# Side-chain changes in a minibinder against a PepSY-like protein

The target is the putative beta-lactamase-inhibitor-like PepSY-like domain-containing protein from Flavihumibacter sp. ZG627.

Target sequence: MSDHEKYEKKEQGIPWVVKQAFNKQYPTATARWEKEDGKYEANFNYLNHKMSVSFEENGNLIESEVEIKNAELPSSALKYIDDHFKGATIKESAKITKVNGEINYEAEVKGKDLIFDASGKFLKEIED

Starting binder: MSEELLALFPPIIGLFMAFDNGDRALFEAVVRQFRAQPGSEGTREARRNAEEQIREYRKRLDQ

This is the structural model for those sequences.
Amino acid sequence: MSDHEKYEKKEQGIPWVVKQAFNKQYPTATARWEKEDGKYEANFNYLNHKMSVSFEENGNLIESEVEIKNAELPSSALKYIDDHFKGATIKESAKITKVNGEINYEAEVKGKDLIFDASGKFLKEIED
Amino acid sequence: MSEELLALFPPIIGLFMAFDNGDRALFEAVVRQFRAQPGSEGTREARRNAEEQIREYRKRLDQ
Repeated sequence: MSDHEKYEKKEQGIPWVVKQAFNKQYPTATARWEKEDGKYEANFNYLNHKMSVSFEENGNLIESEVEIKNAELPSSALKYIDDHFKGATIKESAKITKVNGEINYEAEVKGKDLIFDASGKFLKEIED
Repeated sequence: MSEELLALFPPIIGLFMAFDNGDRALFEAVVRQFRAQPGSEGTREARRNAEEQIREYRKRLDQ
């Protein structure tokens, strides 16, 4: 069977300053990069967690996102989901740390991303 | 973005990950690393938020 001459996908279009900012933070990590709405997201594993770190084009850090168990969501966030999306499955949950240290929680429910503050108060819903 | 803030971010994330892994020794080591970094006006809010998280993580680890 003839194989392709295909090599690993290149990380073309990722600004060098962004790659340098990432490598400075995580010198031993290898990321899969994505570009989304003018932002650059590095996806990788760190300390047994799936995580991402997002940067602006100029290399400025925006935030990180770490996948967490649903039970790690604040209890008030879980209650909000139960009250407003009764019977729905939480498909993925994440802890978001913003560059100023502010914490948000994200839960994917019924094709939407629900965002909560550190105490579990609902902030907004993002369609996707 | 200041070099100080950029350098502070991985320890902040490591605090959560060490806590979530139940690794108290690593957690305390990361706390020491985090606190040893110089402070500035540009890191003030991030440090305040991180210290609150340390308090909460330690409380749960002690349970």

All structures and binding effects described here come from computation rather than measurement.

## Helix 1 beside target residues 46 to 51

Trial 1 changes the starting binder, the first template, from M to Y at position 17 and from D to E at position 20. M17 lies against target Y46, L47, H49, M51 and V66, and D20 hydrogen-bonds to target H49. The predicted consequence for complex formation is a large loss. No reliable bound structure emerges, so the template is kept. Tyrosine may be too bulky for this site, although the longer acid could also be responsible.

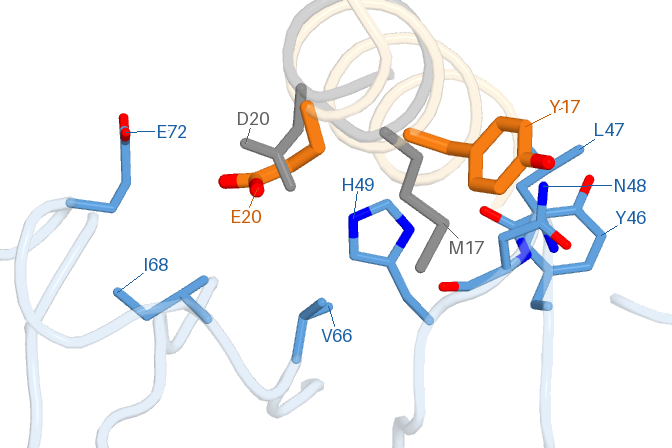
M to Y at position 17 and D to E at position 20, overlaid on the template's pose near target Y46, L47, H49 and E72, with old side chains gray, new ones orange and target residues blue. Dashes in these pictures mark polar contacts in a single prediction; only those that persist from model to model count as bonds in the text.

Trial 2 changes M to I at position 17 and N to E at position 21. M17 occupies the patch around target Y46 and M51, while N21 hydrogen-bonds to the backbone of target L47. In this binder, the pair greatly boosts predicted binding, and the variant becomes the template.

I17 keeps target Y46, L47 and H49, and E21 settles against that same histidine. Elsewhere, binder L6 gains target A21 and binder I13 gains target Y46, while binder F9 loses target E63, S64 and K98. Isoleucine may cover the hydrophobic patch with less flexibility than methionine, and glutamate may suit the polar histidine ring, but their contributions cannot be separated.

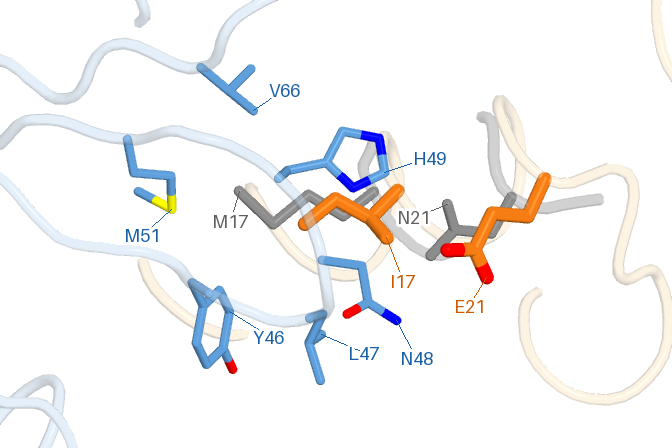
M to I at position 17 and N to E at position 21, with target Y46, L47, H49 and M51.

## The first half of helix 1

Trial 3 changes L to A at position 6 and R to E at position 58. L6 touches target A21 and Q25 and makes a backbone hydrogen bond to the latter, whereas R58, in helix 3, has no lasting target contact. When these changes enter the template, modelled binding is greatly weakened. The variant cannot be placed on the target with confidence. Alanine probably removes useful packing, though the charge reversal might also disturb the binder's fold.

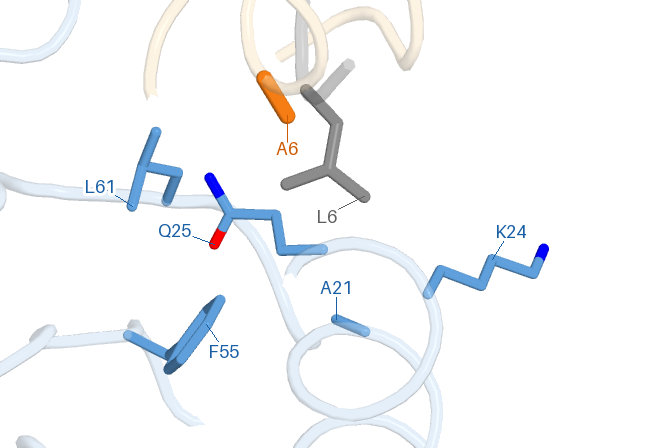
L to A at position 6, with target A21, K24, Q25 and L61.

Trial 4 evaluates I to V at position 13 with G to A at position 14. I13 rests on target Y46, M51 and S64, and G14 has no stable partner on the target. This binder is predicted to bind far more weakly than the template. Its bound position is uncertain, so no new contacts can be read. Valine may leave a gap in the interface, or the added methyl group at position 14 may be poorly accommodated in this sequence.

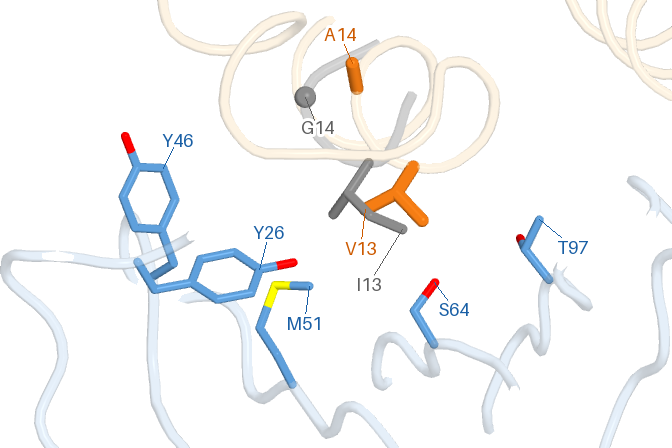
I to V at position 13 and G to A at position 14, with target Y46, M51 and S64.

Trial 5 changes I to W at position 13 and E to Q at position 45. I13 again starts against target Y46, M51 and S64, and E45, in helix 3, touches target N100. If both changes are applied, binding is expected to fall sharply. No convincing complex results. The large indole ring plausibly overfills the space that isoleucine occupies, although an effect of the glutamine is not excluded.

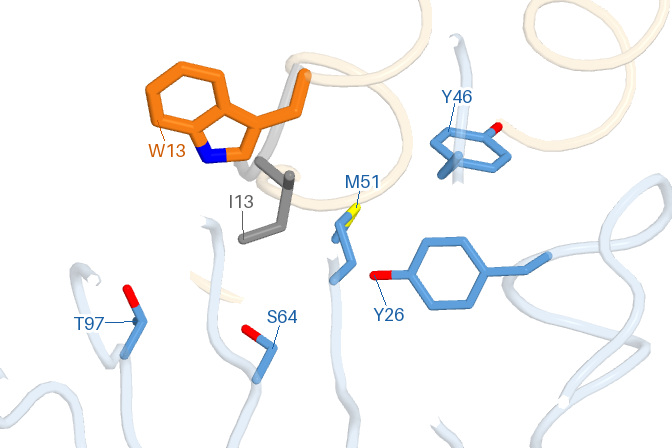
I to W at position 13, with target Y26, Y46, M51, S64 and T97.

Trial 6 changes P to L at position 11 and G to A at position 14. Neither original residue makes a persistent contact with the target. Under these changes, predicted affinity rises greatly, and both are carried forward in the new template.

L11 and A14 also stay off the target, but binder F9 regains target E63, S64 and K98, while binder I13 loses target Y46. Leucine and alanine favor helices more than proline and glycine do, so a steadier helix 1 is a likely explanation. The presence of A14 here also points to valine as the likelier cause of the loss in trial 4, although position 11 differs between the two variants.

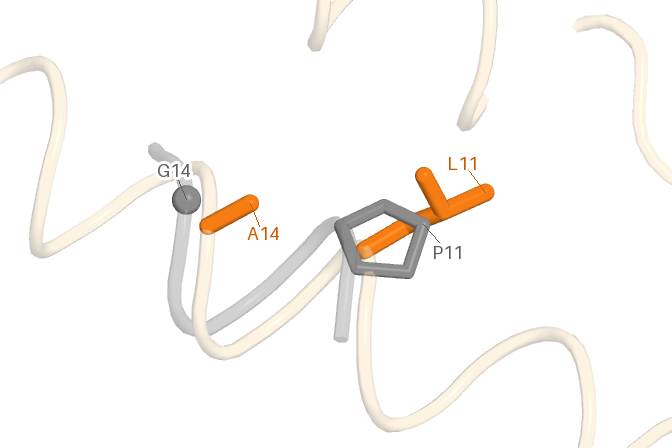
P to L at position 11 and G to A at position 14, with no target residue near enough to be drawn.

## Binder position 9 and the target's strands

Trial 7 changes F to Q at position 9 and F to W at position 16. F9 sits among target L61, E63, S64, T97, K98 and V99, and F16 lies on target V66, I68 and K95. The computed effect on complex formation is a loss, and the template stands.

Q9 keeps target L61 and T97 and hydrogen-bonds to target S64 and the K98 backbone, while W16 additionally reaches target E72. Among other shifts, binder L5, I13 and I17 lose target V99, T97 and Y46, respectively. The new polar bonds seem not to repay the lost aromatic packing, though the larger tryptophan may also displace the helix.

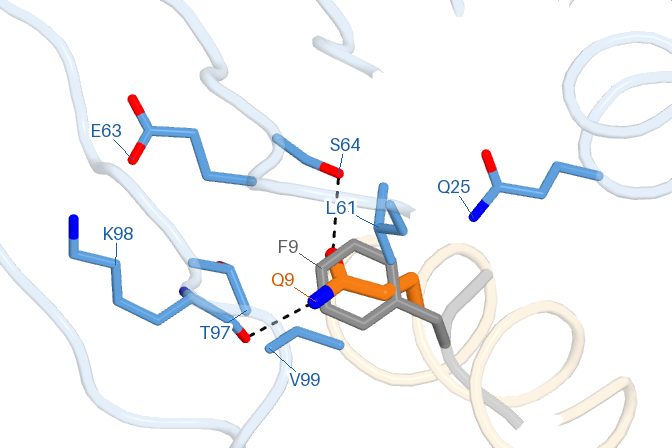
F to Q at position 9, with target L61, S64, T97, K98 and V99.

Trial 8 changes F to Y at position 9 and N to R at position 49. F9 fills the site between target L61 and V99, while binder N49 touches target G101 and hydrogen-bonds to the N100 backbone. In this binder, the changes reduce predicted binding.

Y9 hydrogen-bonds to target S64 and the T97 backbone but no longer touches E63 or K98. R49 lies along target G101 and E102 without the backbone bond, and binder E45 and Q53 lose target N100 and I103, respectively. The cost may come from burying a hydroxyl group, from loosening helix 3 against the target, or from both.

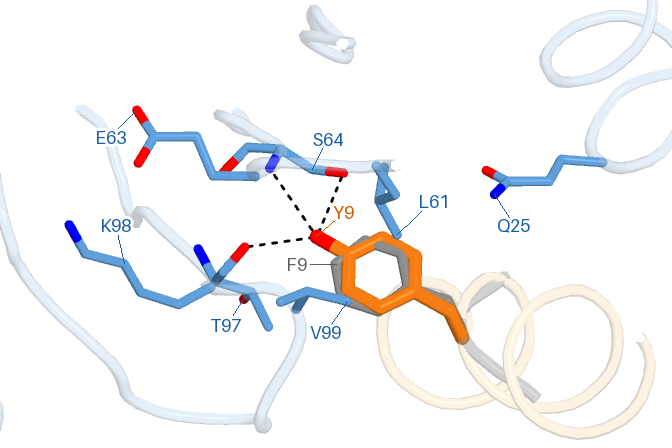
F to Y at position 9, with target L61, E63, S64, T97 and K98.

Trial 9 changes L to I at position 6 and F to M at position 9. L6 holds target Q25 through packing and a backbone hydrogen bond, and F9 spans the strands carrying target S64 and T97. When the pair is introduced into the template, predicted binding is severely weakened. I6 preserves the contacts with target Q25, but M9 reaches only target L61, T97 and V99. A flexible chain probably fills this site less well than a flat ring, and the beta-branched isoleucine may also suit the helix less than leucine.

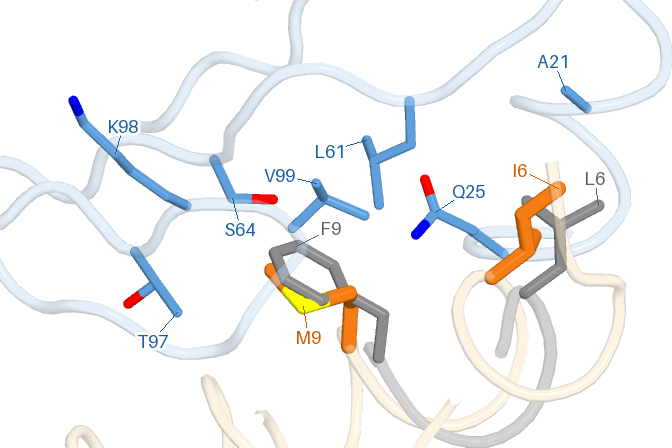
F to M at position 9 and L to I at position 6, with target Q25, L61, T97 and V99.

## The hydrophobic face of helix 1 and the flanking helix 3

Trial 10 evaluates I to P at position 13 with I to K at position 17. I13 contacts target M51, S64 and T97, and I17 contacts target Y46, L47 and H49. This binder is computed to bind far more weakly than the template. It has no dependable placement on the target. Proline probably distorts the middle of the helix, and lysine brings a charge to a largely nonpolar patch, so either could account for the result.

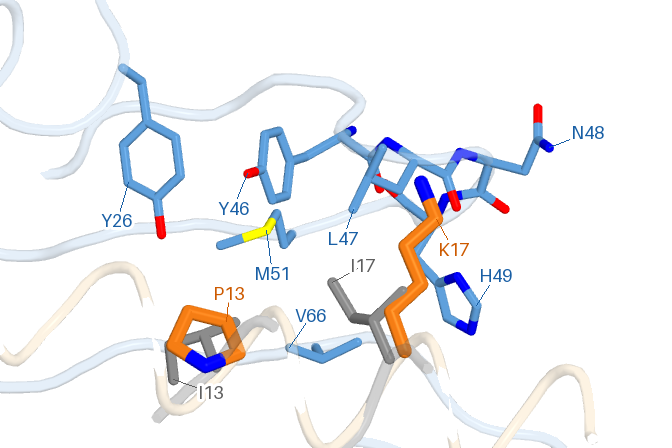
I to P at position 13 and I to K at position 17, overlaid on the template's pose near target Y46, L47, H49 and M51.

Trial 11 changes I to V at position 17 and E to K at position 45. I17 covers target Y46, L47 and H49, while E45 hydrogen-bonds to target N100 close to the like-charged E102. If these changes are made, binding is predicted to drop steeply. V17 retains the same partners, and K45 still touches target N100 but loses the hydrogen bond. Thinner packing and the missing bond may contribute, though such modest differences do not fully explain so large a loss.

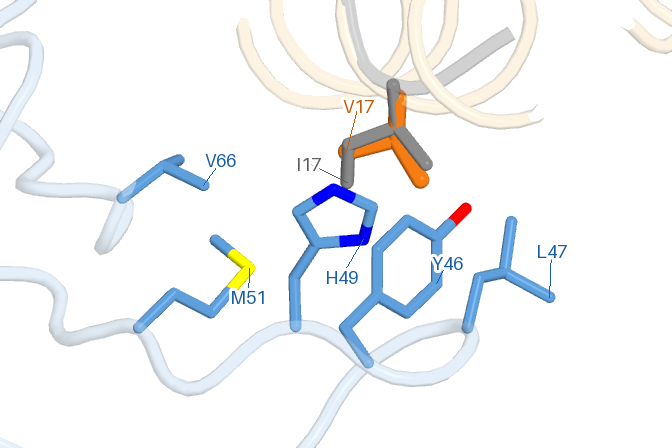
I to V at position 17, with target Y46, L47 and H49.

Trial 12 changes L to I at position 6 and P to T at position 10. Both original residues lie against target Q25, and P10 also meets target Y26. Under this pair, modelled affinity goes down sharply. I6 moves to target L61 and gives up the backbone bond to Q25, while T10 hydrogen-bonds to target Q25 but loses Y26. Since I6 keeps its backbone bond in trial 9, replacing the proline may be what shifts this end of the helix.

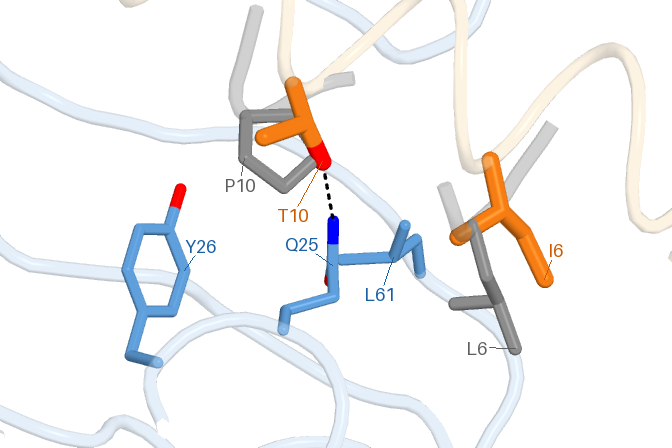
L to I at position 6 and P to T at position 10, with target Q25, Y26 and L61.

Trial 13 changes L to N at position 5 and A to S at position 46. L5 leans on target V99, and binder A46 sits against target N100, their backbones joined by a hydrogen bond. The predicted result for complex formation is a large loss. Both new residues keep these interactions, so the contacts do not explain the outcome. One possibility is that the more polar side chains are costlier to bury.

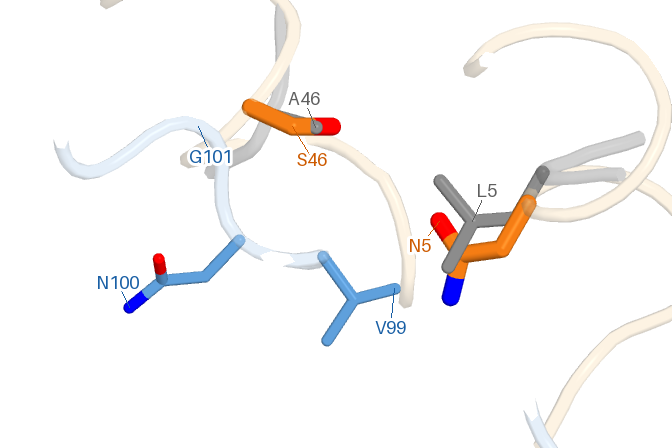
A to S at position 46 and L to N at position 5, with target V99, N100 and G101.

Trial 14 changes I to L at position 17 and E to D at position 45. I17 rests on target Y46, L47 and H49, and E45 hydrogen-bonds to target N100. In this binder, the changes leave predicted binding essentially unaltered, and the template is retained. L17 keeps the same partners and adds target V66, whereas D45 only grazes target N100. Leucine appears to be an adequate substitute, and the lost hydrogen bond is either dispensable or offset by the added packing.

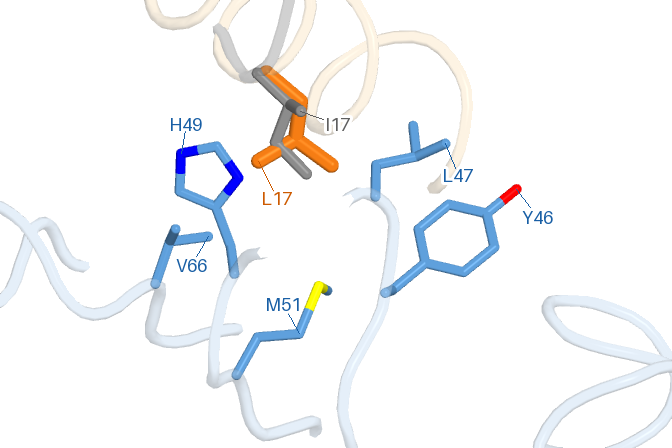
I to L at position 17, with target Y46, L47, H49 and V66.

Trial 15 changes I to Y at position 13 and E to A at position 21. I13 sits against target M51, S64 and T97, and E21 touches and hydrogen-bonds to target H49. When both are introduced into the template, computed binding is much weaker. The complex is too uncertain to interpret. As with tryptophan, an aromatic ring may not fit at position 13, and alanine at position 21 cannot make the side-chain bond to the histidine.

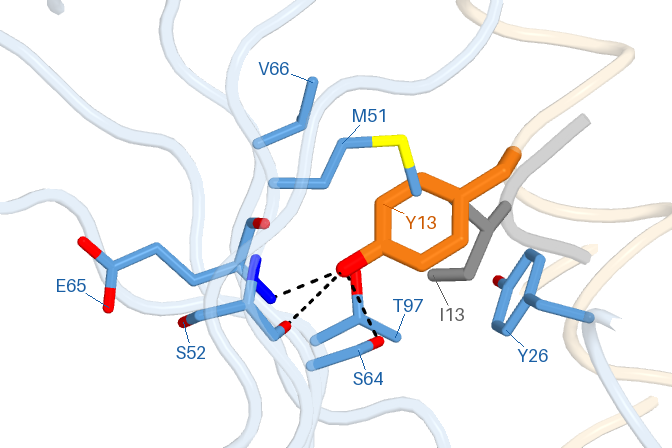
I to Y at position 13, with target Y26, M51, S64, V66 and T97.

Trial 16 evaluates N to Y at position 49 with Q to E at position 53. Binder N49 bonds to the backbone of target N100 and touches G101, while Q53 hydrogen-bonds to target K95 and lies against I103. This binder is expected to bind far more weakly than the template.

Y49 contacts target G101 and E102 without the backbone bond, and E53 forms a salt bridge with target K95 but leaves I103. Binder E45 also loses its bond to target N100, and helix 1 loses some packing. The salt bridge apparently does not compensate for a loosening that resembles the one in trial 8.

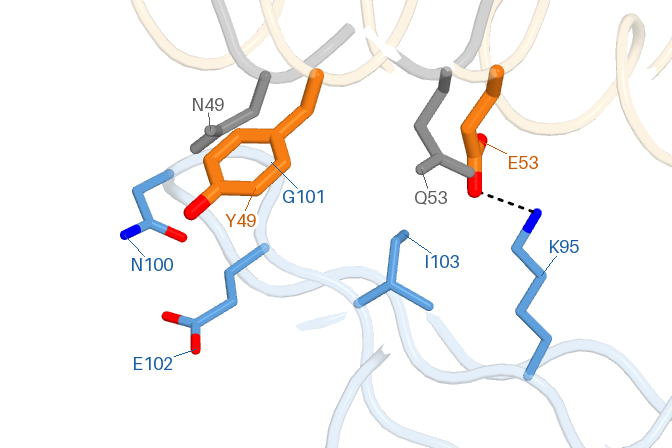
N to Y at position 49 and Q to E at position 53, with target K95, N100, G101, E102 and I103.

## The whole interface

The best design is the template from trial 6, which is predicted to bind far better than the starting binder and has a confidently modelled interface. It carries P to L at position 11, G to A at position 14, M to I at position 17 and N to E at position 21.

Final binder: MSEELLALFPLIIALFIAFDEGDRALFEAVVRQFRAQPGSEGTREARRNAEEQIREYRKRLDQ

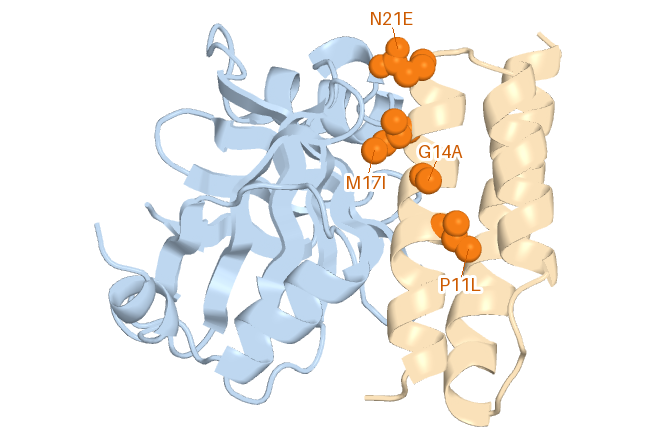
The final complex, with the target pale blue, the binder pale orange and the side chains that differ from the start as orange spheres.

The predictions favor a closely fitted hydrophobic face on helix 1, although paired changes make each positional preference an inference. Position 9 favors phenylalanine against the target's strands over glutamine, tyrosine or methionine. Position 13 favors isoleucine near target M51 over valine, proline or large aromatics, and position 17 suits isoleucine or leucine beside target Y46 and L47. Binder L5, L6, P10 and F16 complete this face, with D20 and E21 hydrogen-bonding to target H49. Helix-forming residues are favored at the noncontacting positions 11 and 14, whereas the proline at position 10, which touches the target, appears worth keeping.

On helix 3, the predictions favor a small A46 and the neutral amides N49 and Q53 along target N100, G101 and K95, with either acidic residue at position 45. They argue against bulky side chains at positions 13, 17 and 49, and against trading hydrophobic packing for extra polar bonds.